Side-chain changes in a minibinder against a bacterial DUF192 protein

The starting design is an 89-residue helical minibinder that sets its second, third and fourth helices against a bacterial DUF192 domain-containing protein. All structures here are predicted, and the shifts in binding come from a computational assessment of them, with nothing measured.

Target sequence: MYPPAVPPTVRLVNQRTGETVAARVSVADSFWSRFRGLMFRRPLEPGEGLWIQPCSSIHMLGMRFAIDAIFLDHDGRVLKVARGVRPWLGLAAARGARSVVELPAGSAAAIQPGNRLEAVPVP

Starting binder: SPDERLLRRIARGLRRVARKTGSRRLAQILNLLALLIEREVDDGNLSAAYVKAGVALYVLERGADHSDPEVRRLMRDAREAVRIAEAMQ

Folding the sequences together gives this model.
Amino acid sequence: MYPPAVPPTVRLVNQRTGETVAARVSVADSFWSRFRGLMFRRPLEPGEGLWIQPCSSIHMLGMRFAIDAIFLDHDGRVLKVARGVRPWLGLAAARGARSVVELPAGSAAAIQPGNRLEAVPVP
Amino acid sequence: SPDERLLRRIARGLRRVARKTGSRRLAQILNLLALLIEREVDDGNLSAAYVKAGVALYVLERGADHSDPEVRRLMRDAREAVRIAEAMQ
């Protein structure tokens, strides 16, 4: 089993409710990590996610599974939740967004615009 | 700015190549990437726009007609974008 690259991993918490939105969110903040994204074939596991920064739009090229995408401003405030973004030709964007969190489809069900998400370091 | 000019030129080139390719799938992908590049530039996310330019280069290398001088010019611009993005690390 090839170990994953060692990207920063955070727990994503909805500050409004205190609930964990995703337990293992990898942060993609370099050119190559953002280029790579989720274009590889392995689907996200429950609790996994990818936080892409900076970013205001996503494409689903090379994807074989749907995702939920949460668009955040610079303070972590949710600007838009795009649910069930389809693989391949799906796209989503939010004007003013500074980052995007990609989660398994259905994982953002309780997240709404105006919520504030916080990254908590994972031990 | 020079970054915005390069990135918008790449987006325009992508749309031009999309209009003349015989592949419907390639045309859809190129137009999608052009749109996303423009949106990232409009939102001030220049490094994200550069990432999309890198994806565009990847797609052009595998799907576009390299005998077309317009494709070659576009790929030169996209390669320059990748060089710039790598230097920003």

Binder helix 2 lies along the target's strands and loops. Its I29, L32, L33 and L36 cover target H59, L61 and L91, while its E40 hydrogen bonds to the side chains and backbone of target S56 and S57. Helices 3 and 4 meet a target helix bearing F31, W32, R34 and F35. Each step below changes the binder and is compared with the template, meaning the best design so far.

The first step combines E40K and G54L, and it comes out behind in the prediction. The variant cannot be placed reliably, so only the old contacts offer clues. Lysine reverses the charge of binder E40 and cannot accept hydrogen bonds from the target serines. Leucine adds bulk where binder G54 just grazes target F31 and F35. Either could be responsible.

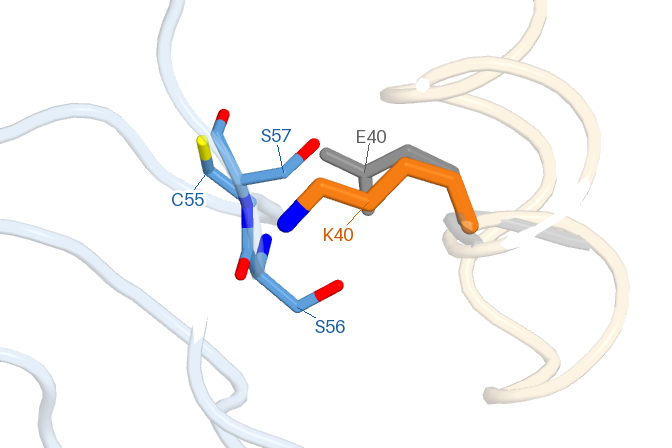
E40K laid onto the earlier design's pose, with the old side chain in gray, the new one in orange and target C55, S56 and S57 in blue. Only one of the repeated predictions is pictured each time, with dashes for its possible hydrogen bonds; the text goes by what most predictions agree on, which may be fewer bonds.

With Q28D and K52R, predicted affinity decreases, and the binding geometry is uncertain. Binder Q28 only brushes target L89, whereas binder K52 hydrogen bonds to the backbone of target S57. Arginine keeps the positive charge, but its broad, flat end may not fit where the lysine amine does. The new aspartate could also contribute.

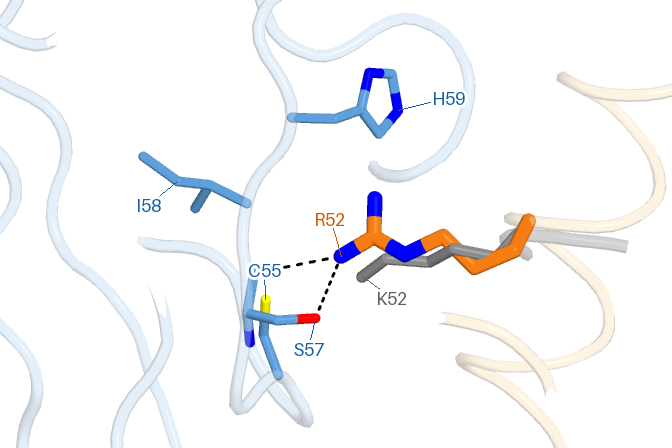
K52R beside target C55, S57, I58 and H59.

Pairing E40G with S47E is predicted to impair binding. No dependable placement emerges here either. Glycine removes the carboxylate that engages target S56 and S57, and it tends to loosen a helix. Binder S47 hydrogen bonds to target R34, and although a glutamate could in principle pair with that arginine, any such gain is not enough.

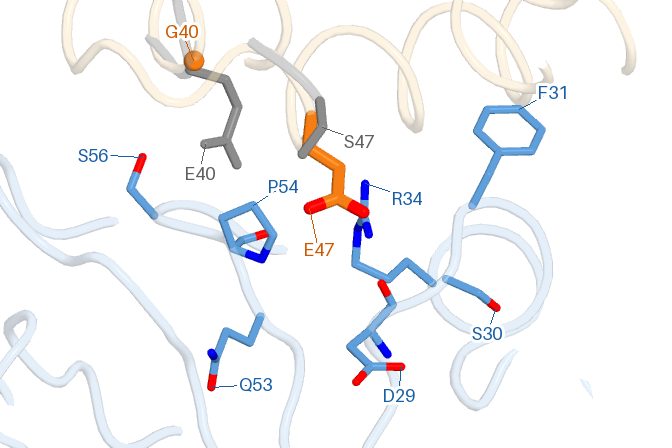
E40G and S47E laid onto the earlier design's pose, near target F31, R34, P54 and S56.

Next is N45M, and predicted affinity is far higher. In the loop between binder helices 2 and 3, asparagine hydrogen bonds to target R98 and the backbone of A97. Methionine instead lies across target P54, C55, S56 and R98. Binder K52 also gains a hydrogen bond to the target S57 side chain and binder V82 reaches target W32, while binder E40 and D43 give up some contact with target S56. The likely lesson is that this patch rewards a flexible nonpolar cover more than polar bonds that compete with water. This variant becomes the template.

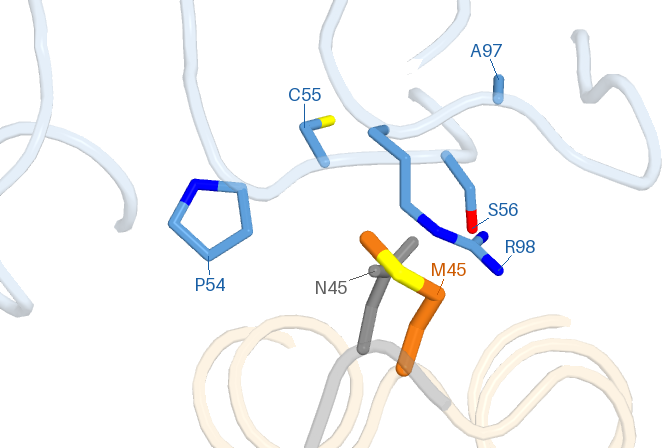
N45M with target P54, C55, S56, A97 and R98.

V51A is predicted to destabilize the complex severely. From helix 3, the valine touches target F31, R34 and F35, but alanine reaches only R34. Hydrogen bonds from binder E40, S47 and K52 to target side chains disappear too. Since this is a lone change, it suggests that filling the space beside the two phenylalanines matters both locally and for seating the rest of the binder.

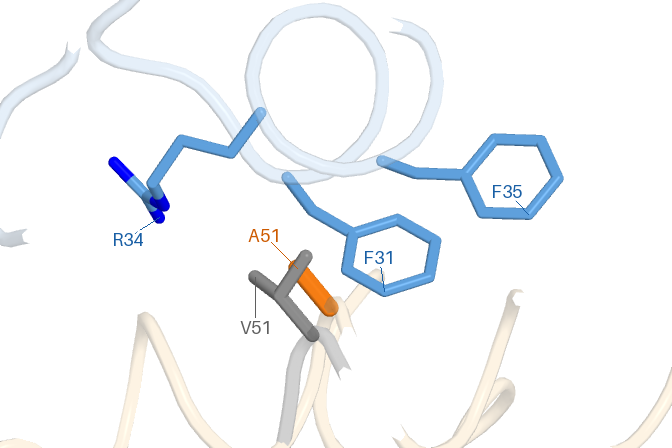
V51A with target F31, R34 and F35.

The step with I29W and Q89Y gives lower predicted affinity. Tryptophan keeps the isoleucine's contact with target L61 and extends to W88 and L89. At the binder's C terminus, glutamine rests against target S30 and F31, whereas tyrosine only skims F31 and R34. The loss at the terminus may outweigh the added surface, or the tryptophan may itself fit awkwardly.

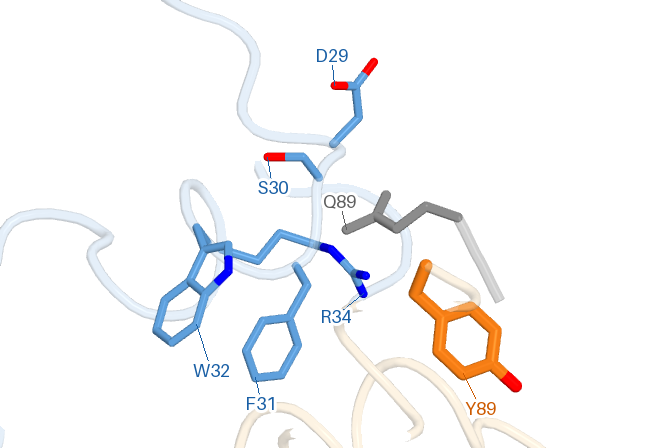
Q89Y near target S30, F31, W32 and R34.

E40N together with M45V comes out far behind in the prediction. With no trustworthy pose, the explanation rests on chemistry. Asparagine is neutral and shorter than glutamate, so it may miss the target serines, and valine probably cannot span target P54 to R98 as methionine does. How the cost divides between them is unknown.

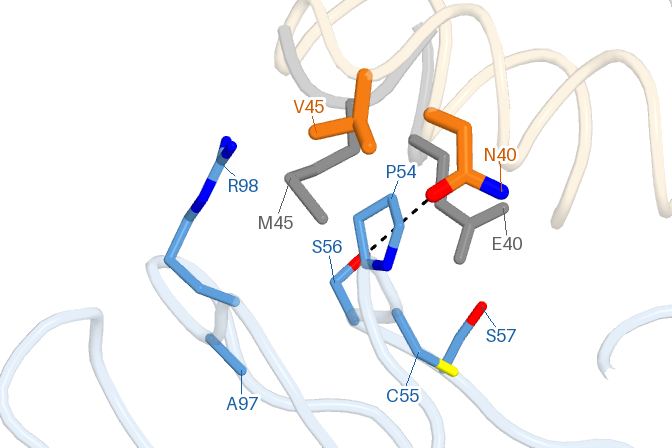
M45V and E40N with target P54, C55, S56, S57 and R98.

With L32I and Q89D, predicted affinity increases. Isoleucine holds the leucine's contact with target L91 and adds target L89. Aspartate stays against target S30 and F31 and accepts a hydrogen bond from the F31 backbone, which glutamine makes in the starting design but not in the current template. A carboxylate suits the beginning of a helix, where backbone NH groups are free. Binder L36 and E86 also pick up target S57 and F31, respectively. Either change could supply the gain, and both enter the template.

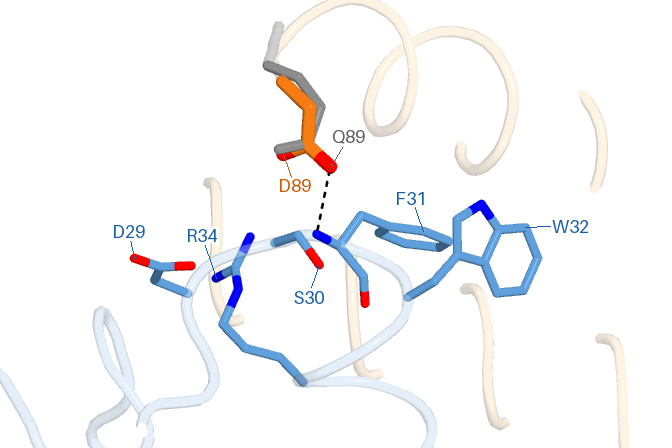
Q89D near target D29, S30, F31 and W32.

R39F plus Y50A is predicted to improve binding. Binder R39 hardly reaches target A93, and in the starting design it sits near the like charge of target R95. Phenylalanine settles against target S56, A93, A94 and R95, with its own backbone hydrogen bonded to R95. Binder D43 gains a salt bridge to target R98 and a hydrogen bond to the G96 backbone, and binder V55 meets target M39. Position 50 has only glancing contact with target F31 before and after, so better packing and less repulsion at 39 are the likelier cause, though the step does not separate the changes. Both are carried forward.

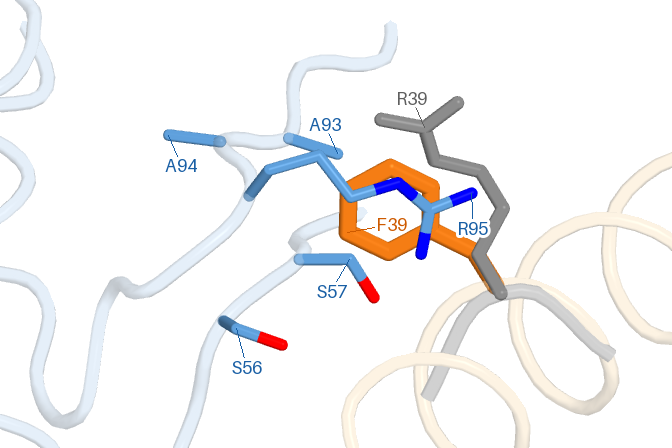
R39F with target S56, A93, A94 and R95.

After D43Y and A48I, predicted affinity is much lower. Tyrosine still touches target R95 and hydrogen bonds to it, but the aspartate's links to target R98 and G96 are gone. Isoleucine presses against target R34 and C55, which alanine scarcely reaches. Losing the charge pair is a plausible cause, as is crowding at binder position 48.

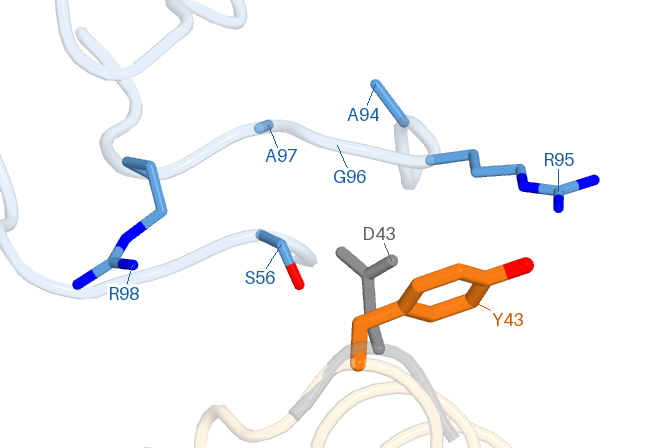
D43Y beside target R95, G96, A97 and R98.

Combining L36G with D89F is predicted to impair binding greatly. Binder L36 covers target S57 and H59, and glycine leaves that strand surface largely bare while probably weakening helix 2. Phenylalanine at the terminus finds no lasting partner and gives up the aspartate's hydrogen bond to target F31. As with tyrosine earlier, an aromatic ring here fails to settle against the target's nearby rings.

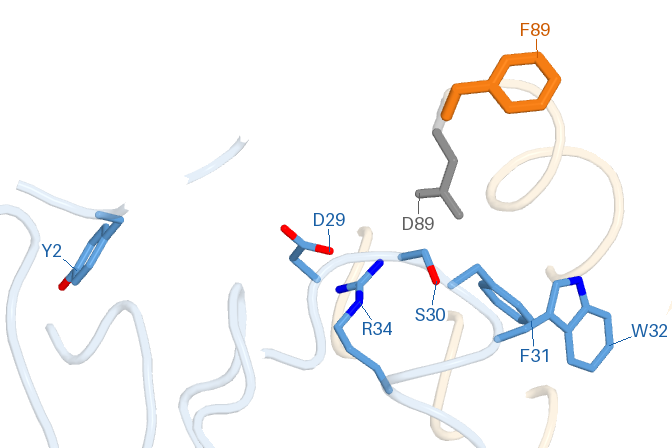
D89F near target S30, F31, W32 and R34.

The next step makes E40A and E86W, and predicted affinity decreases sharply. Alanine loses the glutamate's whole network with target S56 and S57. On helix 4, tryptophan contacts target F31 and W32 but lacks the hydrogen bond that binder E86 makes to W32, and binder V55 and Y58 come away from target M39. Every variant that replaces E40 falls behind, which points to its importance, although each carries a second change.

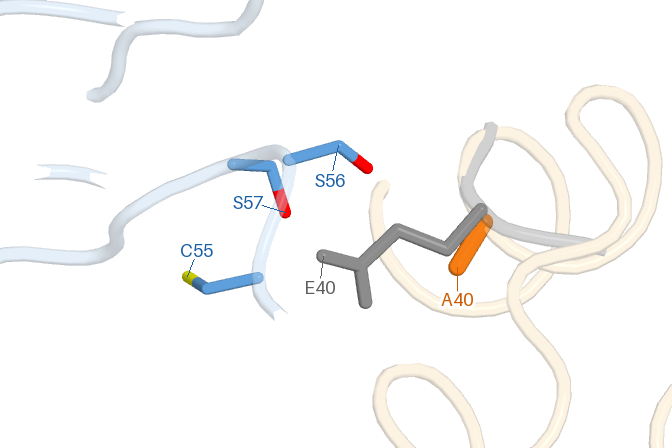
E40A with target C55, S56 and S57.

L33F with V51M is predicted to destabilize the complex by a wide margin. Both keep their old partners, with phenylalanine adding target H59 and methionine adding target L38, so their own contacts do not explain the result. Elsewhere, binder I32 leaves target L89, binder V82 leaves target W32, and binder K52 loses its bond to the target S57 side chain. The extra bulk may shift the binder out of its fit.

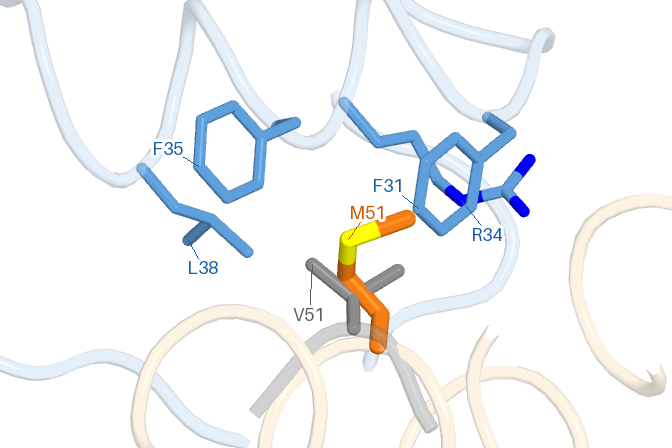
V51M among target F31, R34, F35 and L38.

A48P and A85G leave predicted affinity about the same. Proline, near the start of helix 3 where it is more easily tolerated, makes closer contact with target P54 and C55. Glycine on helix 4 gives up most of the alanine's contact with target F31. The effects may cancel, or both may be small. The template stays as it is.

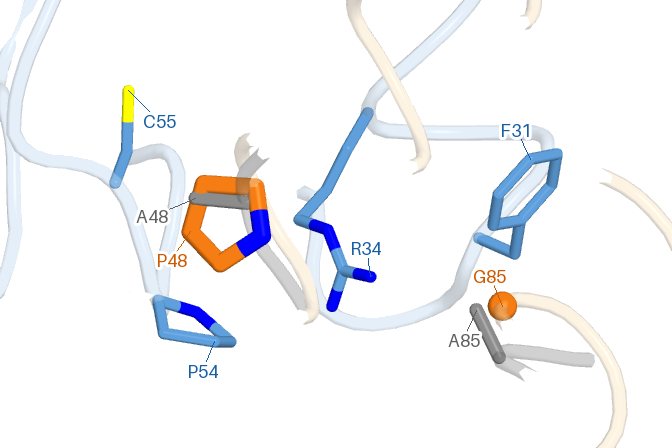
A48P and A85G with target F31, R34, P54 and C55.

R25K comes out roughly level in the prediction and is not kept. Lysine leans on target W88, which arginine only grazes, while binder V82 loses target W32. This outlying part of helix 2 seems to accept either long, positive side chain.

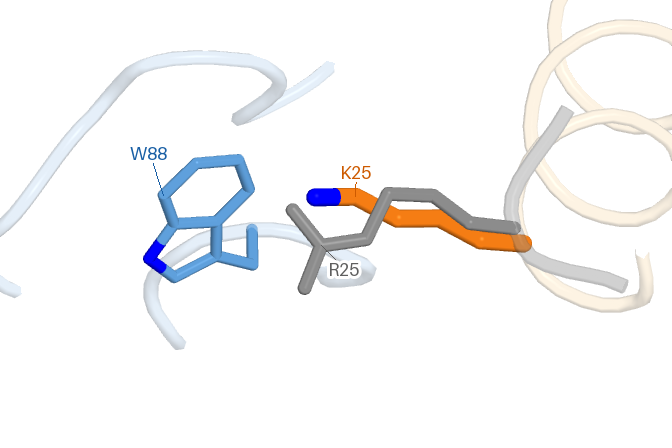
R25K next to target W88.

For V51R with Y58R, predicted affinity is lower. Binder R51 leaves the valine's place at target F31 and F35 for S30 and P54, hydrogen bonding to the P54 backbone. Binder R58 trades the tyrosine's contacts with target F35, M39 and F40 for a hydrogen bond to the R34 backbone. Binder V55 loses its hold on target F35 and M39 as well. The new polar bonds apparently do not repay uncovering this hydrophobic face.

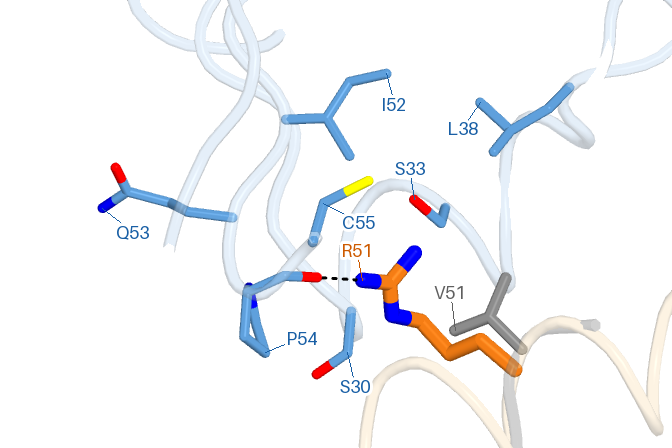
V51R near target S30, L38, P54 and C55.

The F39Q and D42L variant comes out behind in the prediction. Glutamine keeps no stable contact with the target surface around A93 to R95 that phenylalanine covers. Binder D42 is only marginally in touch with target R95, and leucine finds no partner. This fits a useful role for the ring at 39, though removing a negative charge near that arginine could also cost something.

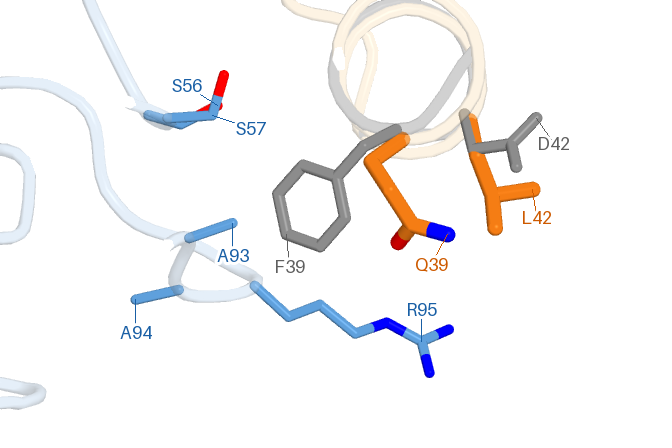
F39Q and D42L with target S56, A93, A94 and R95.

With Q28A, predicted affinity is essentially unchanged, and the template is retained. Both side chains make only slight contact with target L89. The glutamine therefore looks dispensable, which casts more suspicion on K52R in the earlier pairing, although alanine says little about how aspartate behaves here.

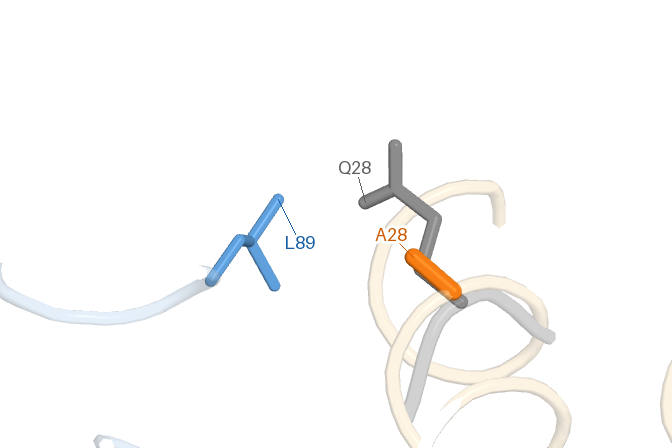
Q28A near target L89.

The best design overall carries L32I, R39F, N45M, Y50A and Q89D. Its predicted affinity is far higher than that of the start, and its interface is modelled with confidence.

Final binder: SPDERLLRRIARGLRRVARKTGSRRLAQILNILALLIEFEVDDGMLSAAAVKAGVALYVLERGADHSDPEVRRLMRDAREAVRIAEAMD

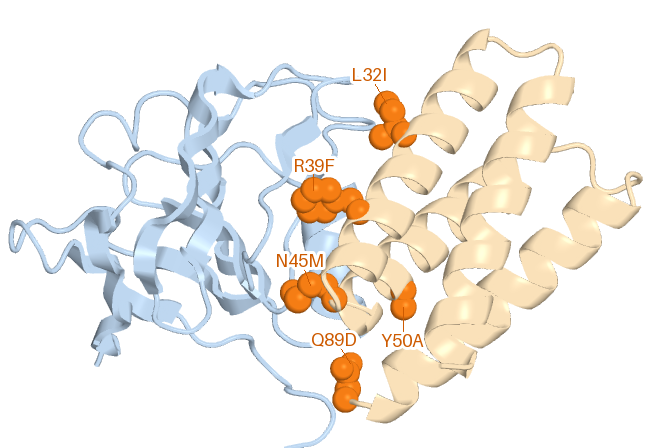
The whole final complex, with the target in pale blue, the binder in pale orange and the side chains that differ from the start as orange spheres.

The predictions favor a binder that covers this target's nonpolar patches with side chains of fitting size. The clearest evidence, from single changes, supports methionine at binder position 45, over target P54, C55 and R98, and valine at 51, against target F31 and F35. Paired changes suggest phenylalanine at 39 beside target A93 to R95, aliphatic residues at 32 and 36 along the strands, and tyrosine at 58 over target F35, M39 and F40.

The favored polar groups, also inferred from paired changes, all reach the target's backbone. They are binder E40 and K52 at the target's S56 and S57 segment, binder D43 at target G96 with a salt bridge to R98, and binder D89 at target F31. Binder positions 25 and 28 look more forgiving. The predictions argue against replacing the glutamate at 40, shrinking or enlarging the valine at 51, putting an aromatic ring at 89, and bringing arginine onto the target's hydrophobic helix face.